User: The target is a DUF6774 domain-containing protein from Anaerocolumna, possibly just one domain of it: MEVNSFSPEELVIFVSAVSIAIAKDKSNEELDVLSSVFSQIGDSLGTFLAQRERIEAANKNDNDDNDNDNDCTDNKVE

The starting binder is a 126-residue nanobody: QVQLVESGGGLVQAGGSLRLSCAASGRTDDIIVMGWYRQAPGKQRELVAAIIDEDDTVYGDFVKGRFTISRGNAKNTVYLQMNSLSVEDTAVYYCAAIDTERALRSLSYGAGFYYWGQGTQVTVSS

Where do they meet?

Reply: All structures and binding outcomes here are predicted, and none is measured. Numbering runs sequentially along each chain, without an antibody scheme.

The site is a largely hydrophobic helical stretch of the target, including Ile13, Phe14, Ala17, Val18, Ile20 and Ala21, plus its N-terminal loop. The binder's Val33, Leu47, Ala50, Ile52 and Val58 gather around target Ile13, while CDR3 lies along the helix. Framework Tyr37 hydrogen-bonds to target Glu10, and CDR1 Asp30 forms a salt bridge with target Lys24.

User: In the binder's CDR3, neither Ser108 nor Gly112 has a steady target contact. Is S108V+G112L favourable for binding?

Reply: Yes, it is predicted to be favourable, and this design becomes the incumbent, the best so far and the base for further mutations. Leu112 packs against target Phe6, Glu10, Ile13 and Phe14, while Val108 finds no steady partner. Leucine plausibly fills a hydrophobic gap, though the two mutations are not separated.

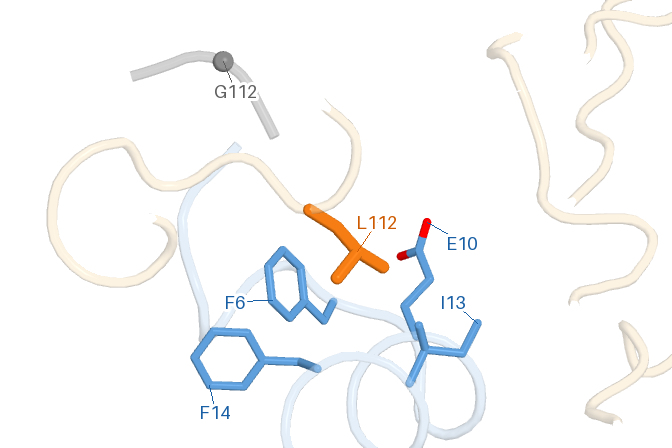
G112L, with the old binder laid onto the new pose, the old residue gray, the new orange, and target Phe6, Glu10, Ile13 and Phe14 blue. Here and below, any dashes link polar atoms that lie close in one sampled model; the text goes by what most predictions agree on, which may be fewer bonds.

User: Binder Leu107, in CDR3, only grazes target Phe14. Up, down or flat: binding after L107F?

Reply: Flat, by prediction, so the incumbent stays. Phe107 does settle against Phe14, but the fuller aromatic contact brings no evident gain.

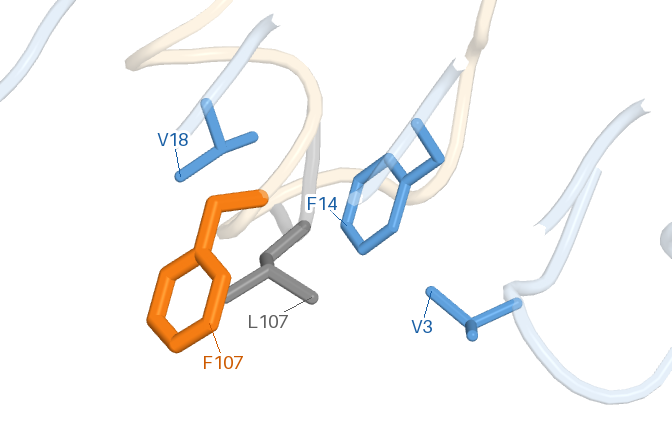
L107F beside target Val3, Phe14 and Val18.

User: CDR3 Thr100 rests on target Ala21, and Gly110 brushes target Met1, Glu2 and Phe6. Does T100M+G110Y improve affinity?

Reply: No, predicted affinity drops. No reliable pose emerges, so the new contacts are unknown. Both mutations add bulk, which may crowd the helix or the N-terminal loop.

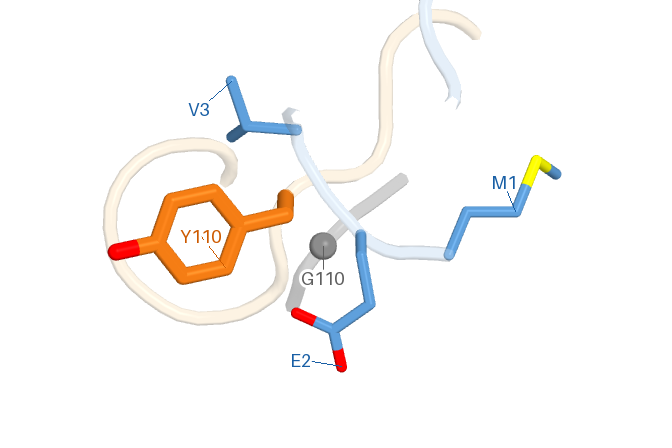
G110Y near target Met1, Glu2 and Val3.

User: CDR2 Ala50 sits against target Ile13, and CDR3 Ala103 against target Ala17. Would the nanobody bind better or worse after A50M+A103W?

Reply: Far worse, according to the prediction, and the binder cannot be placed with confidence. These alanines probably occupy tight spaces, where either larger side chain could hold the surfaces apart.

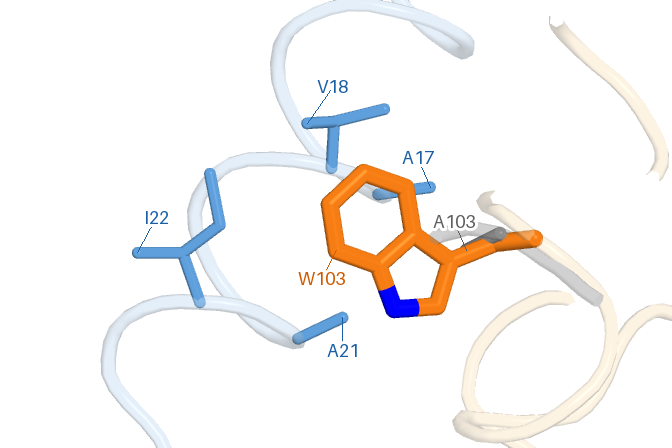
A103W laid onto the earlier design's pose, with target Ala17, Val18, Ala21 and Ile22.

User: Binder Asp30 pairs with target Lys24, and CDR3 Ser106 lies against target Phe14. Estimate whether D30Y+S106R improves, impairs or maintains binding.

Reply: It is expected to impair binding, and the pose is uncertain. Losing the salt bridge could be responsible, as could putting a long, charged arginine beside a hydrophobic patch. This pair alone cannot distinguish them.

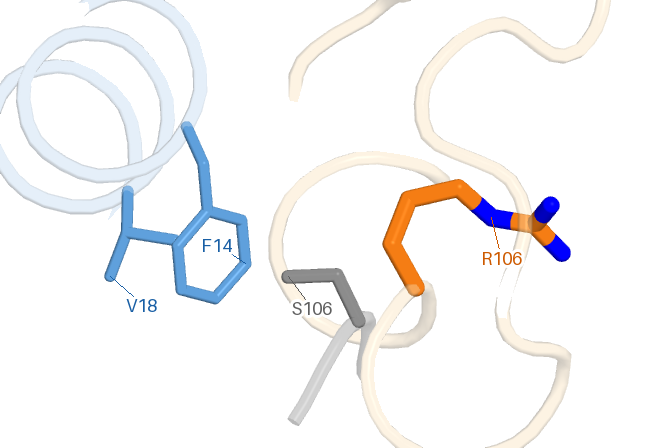
S106R with target Phe14 and Val18.

User: Binder Leu107 skims target Phe14, and Gly110 skims target Met1, Glu2 and Phe6. What does L107M+G110N do to the strength of the complex?

Reply: Nothing notable in the prediction. Met107 contacts target Met1 and Phe14, and Asn110 meets target Glu2. This edge of the interface seems to accommodate both without rewarding them, so neither is kept.

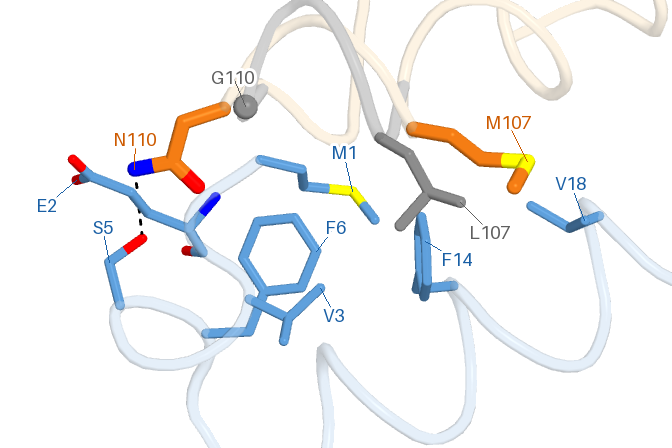
L107M+G110N among target Met1, Glu2, Phe6, Phe14 and Val18.

User: Arg102 and Val108 in CDR3 both lack a lasting target contact. Is R102G+V108F a favourable change?

Reply: Yes, favourable as modelled, and both mutations enter the incumbent. Neither new residue holds a target contact. Elsewhere, binder Ile98 gains contact with target Ala17, while binder Leu104 loses target Ile22. The loop may settle differently, but the contacts offer no clear explanation.

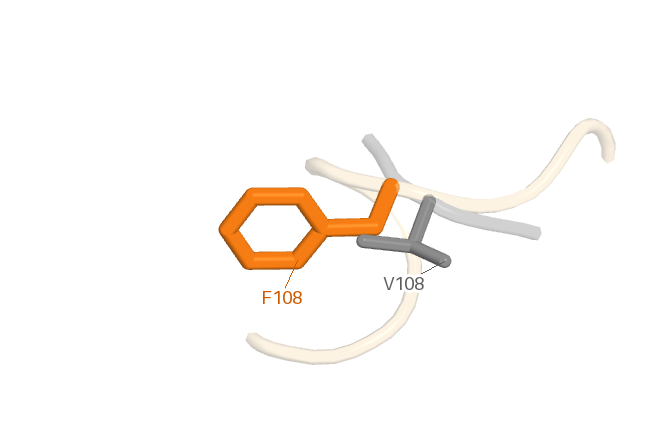
V108F, with no target residue close enough to draw.

User: D30Q removes the binder's charge from the salt bridge with target Lys24. Is binding up, down or flat?

Reply: Predicted binding is flat, and Asp30 stays. Gln30 hydrogen-bonds to Lys24, suggesting that a neutral polar partner serves about as well.

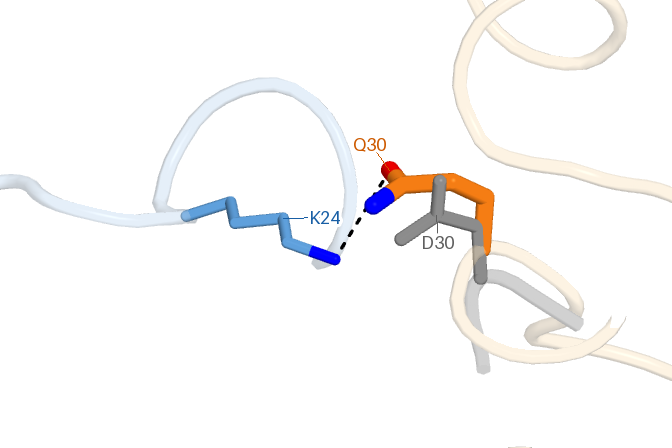
D30Q next to target Lys24.

User: Binder Thr100 leans on target Ala21. Does T100A improve affinity?

Reply: No, computed affinity is steady, and the incumbent stands. Ala100 hardly reaches Ala21, but binder Ile32 now contacts that residue, perhaps compensating.

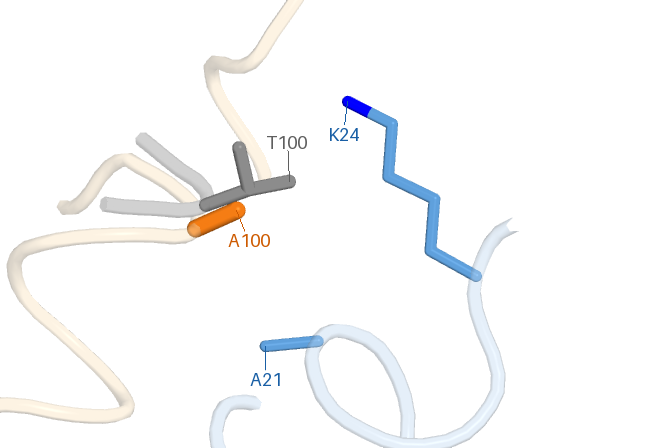
T100A with target Ala21 and Lys24.

User: CDR1 Ile32 covers target Ala17 and Ile20, and binder Ala103 also meets Ala17. Is binding better or worse after I32G+A103F?

Reply: Much worse in the prediction, with no dependable pose. Glycine removes a hydrophobic side chain, while phenylalanine puts a ring where space looks scarce. Either could do the damage, though this echoes the design containing A103W.

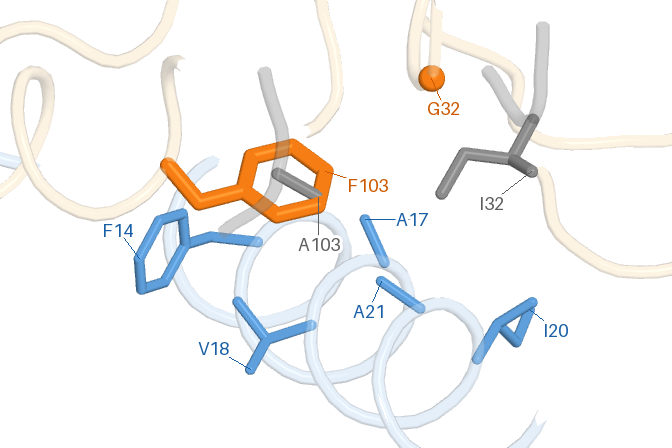
I32G+A103F with target Phe14, Ala17, Val18, Ile20 and Ala21.

User: Take D30Y alone, again replacing the binder's salt-bridge partner for target Lys24. Does it improve, impair or maintain binding?

Reply: It is expected to maintain binding, and is not carried forward. Tyr30 lies against Lys24, and binder Gly110 gains a backbone hydrogen bond with target Met1. The salt bridge looks dispensable, which points to S106R as the likelier problem in the earlier pair, although the incumbent has since changed.

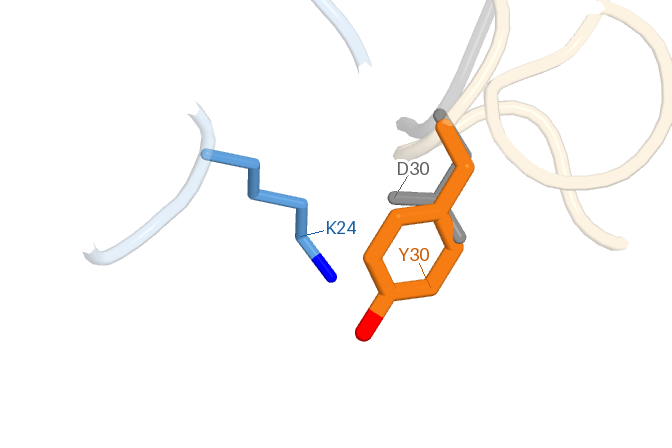
D30Y beside target Lys24.

User: CDR2 Asp53 rests against target Ile20. What does D53I do to the complex's strength?

Reply: Nothing notable is predicted, so Asp53 remains. Ile53 keeps the Ile20 contact and binder Gly110 gains a backbone hydrogen bond to target Met1, but binder Ile52 loses target Ile13. A better hydrophobic match may be offset by that loss next door.

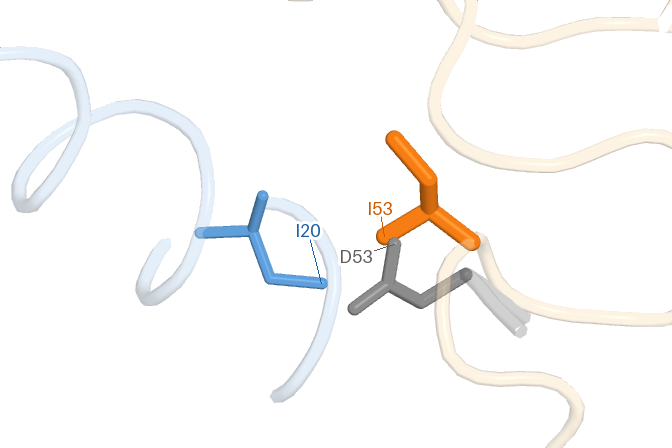
D53I beside target Ile20.

User: Binder Ala50 contacts target Ile13, and CDR3 Leu104 contacts target Ala21. Is A50R+L104V favourable?

Reply: No, it is predicted to be strongly unfavourable, and no trustworthy pose results. Arginine would bring bulk and charge into the hydrophobic cluster around Ile13, while valine shortens the reach toward Ala21. Both designs that enlarge Ala50 fare very badly, though neither isolates it.

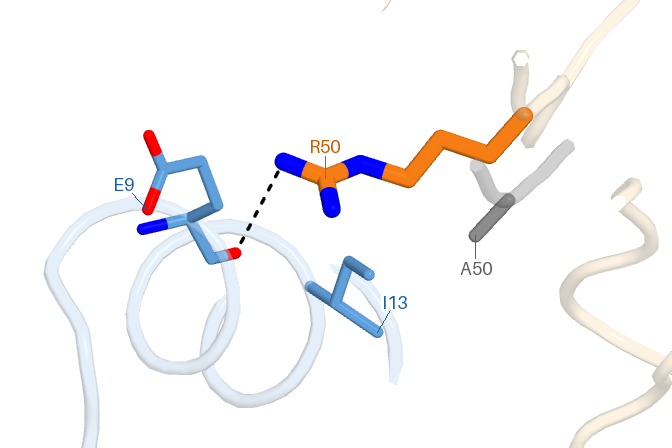
A50R with target Glu9 and Ile13.

User: In CDR3, Ile98 touches target Ala17 and Thr100 touches target Ala21. Up, down or flat after I98Y+T100W?

Reply: Down, as computed. Tyr98 reaches target Ile13 and Ala17, and Trp100 reaches target Ala21 and Lys24. However, binder Leu107 loses target Phe14 and binder Leu112 loses Ile13. The large rings may win their contacts at the expense of the rest of the loop's fit.

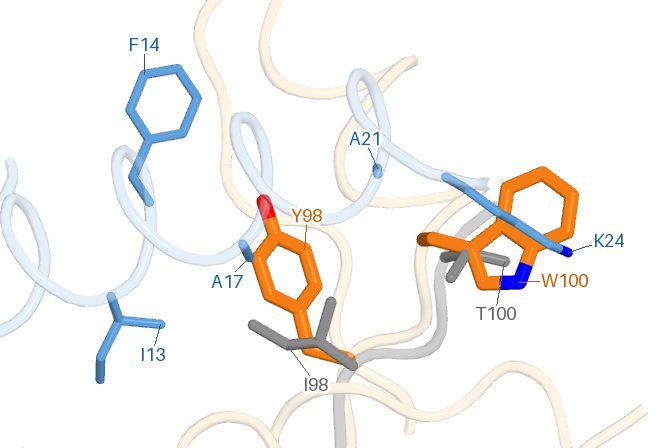
I98Y+T100W with target Ile13, Phe14, Ala17, Ala21 and Lys24.

User: CDR3 Phe113 now sits against target Ile13. Does F113I improve affinity?

Reply: Yes, predicted affinity improves, making this the incumbent. Ile113 itself has no steady target contact. Binder Ile32 gains target Ala21, Val58 gains target Val12, and Gly110 forms a backbone hydrogen bond with target Val3. Meanwhile binder Ile98, Leu107 and Leu112 lose target Ala17, Phe14 and Ile13, respectively. The benefit seems indirect, with the smaller side chain perhaps letting the binder reseat.

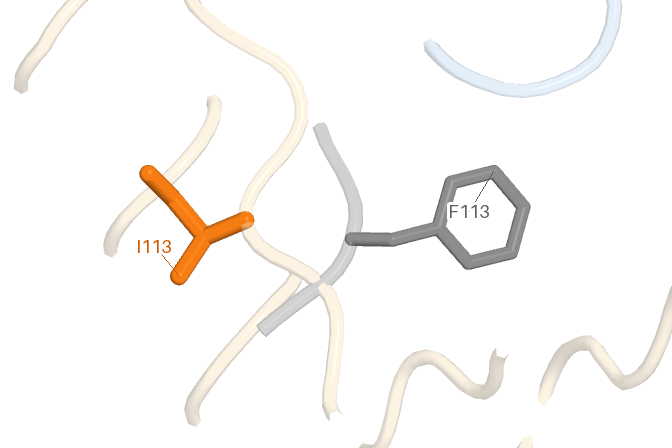
F113I, with the old binder laid onto the new pose and no target residue near enough to draw.

User: Binder Ala103 faces target Ala17, while CDR3 Ala111 lightly touches target Met1, Glu2, Phe6 and Phe14. Better or worse after A103V+A111N?

Reply: Far worse, the prediction says. Val103 contacts target Ala17, Val18 and Ala21, and Asn111 packs against Met1 and hydrogen-bonds to its backbone. Yet binder Thr100 and Leu104 both lose Ala21, and Val58 loses target Val12. Even valine may act as a wedge at 103, consistent with the larger replacements there, though Asn111 could share the blame.

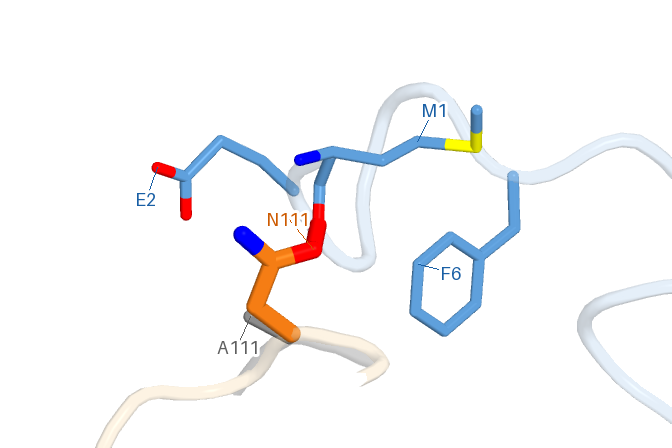
A111N with target Met1, Glu2 and Phe6.

User: In this incumbent, Leu107 lies on target Val18. Estimate the effect of L107V on binding.

Reply: It is expected to impair binding. Val107 still touches Val18, but binder Ile32 loses target Ala21. Since phenylalanine and methionine are tolerated in an earlier incumbent, valine may be too short, or its branching near the backbone may disturb the loop.

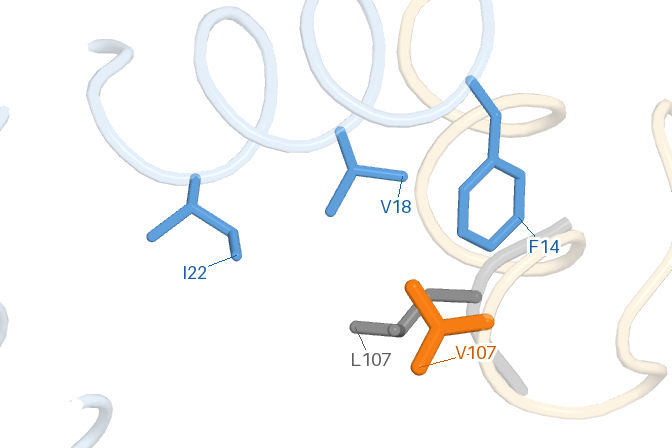
L107V with target Phe14, Val18 and Ile22.

User: Binder Leu104 meets target Ala21, and Leu107 meets target Val18. What does L104W+L107M do to the complex?

Reply: It weakens the modelled complex. Trp104 touches target Ala21 and Ile22, and Met107 retains Val18, so the contacts do not explain the drop. Tryptophan's bulk is the likelier cause, given that L107M appears in an earlier neutral pair.

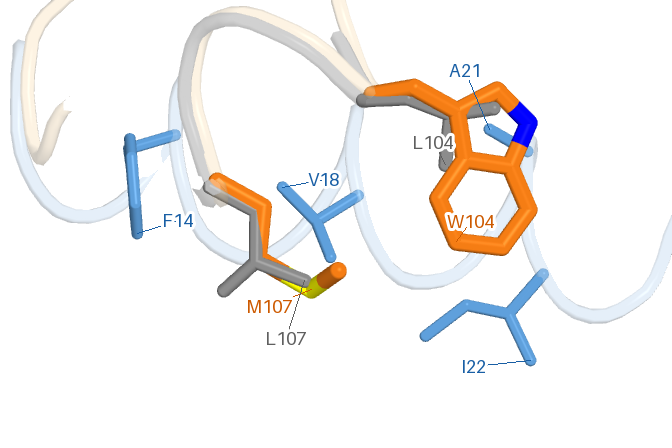
L104W+L107M with target Phe14, Val18, Ala21 and Ile22.

User: Binder Asp30 pairs with target Lys24. Leu112 nestles against target Phe6, Glu10 and Phe14, with a backbone hydrogen bond to target Met1. Is D30R+L112V favourable?

Reply: No, it is predicted to be highly unfavourable. Arg30 only grazes Lys24, and Val112 loses Glu10 while keeping its other partners. Binder Ile32 and Val58 lose target Ala21 and Val12, although binder Ile98 and Ala111 gain target Ala17 and Glu2. Arginine may repel the lysine, unlike neutral glutamine or tyrosine, and valine may underfill the space at 112. Their shares are unresolved.

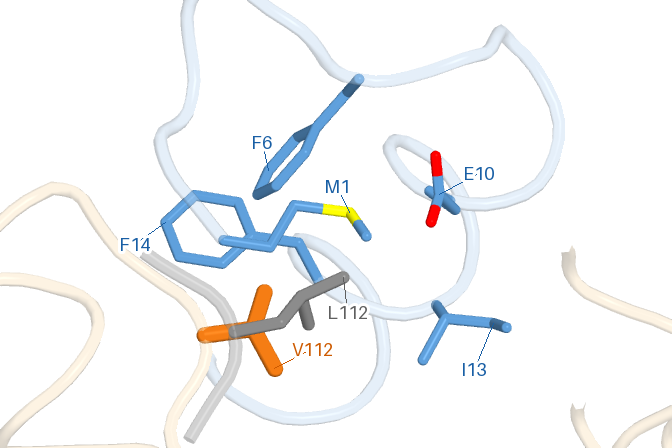
L112V with target Met1, Phe6, Glu10, Ile13 and Phe14.

User: Which design is best overall?

Reply: The incumbent carrying R102G+S108F+G112L+F113I relative to the start. It is predicted to bind far better than the starting nanobody, with moderate confidence in its interface.

Its sequence is: QVQLVESGGGLVQAGGSLRLSCAASGRTDDIIVMGWYRQAPGKQRELVAAIIDEDDTVYGDFVKGRFTISRGNAKNTVYLQMNSLSVEDTAVYYCAAIDTEGALRSLFYGALIYYWGQGTQVTVSS

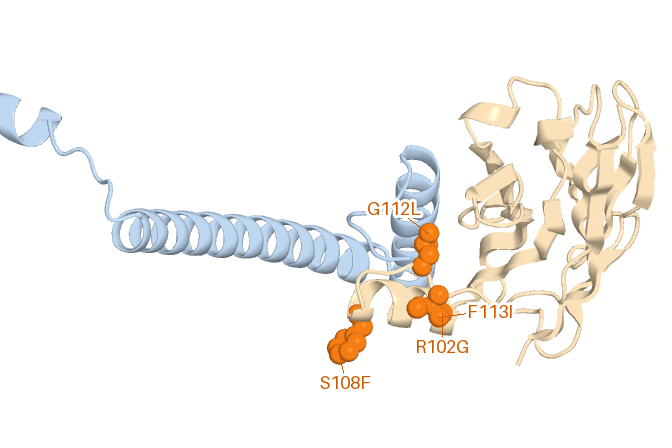
The whole final complex, with the target pale blue, the binder pale orange and side chains that differ from the start as orange spheres.

User: What does this target want from a binder?

Reply: The predictions favour a close hydrophobic fit along the helix. Binder Val33, Leu47, Ala50, Ile52 and Val58 surround target Ile13, Ile32 covers target Ala17, Ile20 and Ala21, and Tyr37 hydrogen-bonds to target Glu10. Leucine suits binder positions 104, 107 and 112, facing target Ala21, Val18 and the Phe6–Phe14 patch, respectively. The backbone at binder 110 and 112 holds the target's N-terminal loop. Away from direct contact, the predictions favour Ile113, and Gly102 together with Phe108.

They also favour keeping alanine at binder positions 50 and 103 and serine at 106, although that evidence comes from paired mutations. Position 30 accepts an acidic or neutral residue, 53 accepts isoleucine, and 100 can shrink to alanine. The changes to avoid are those found in the designs predicted to be weaker: added bulk against target Ala17 and Ala21, arginine at binder 30, 50 or 106, and shorter side chains at binder 32, 107 or 112.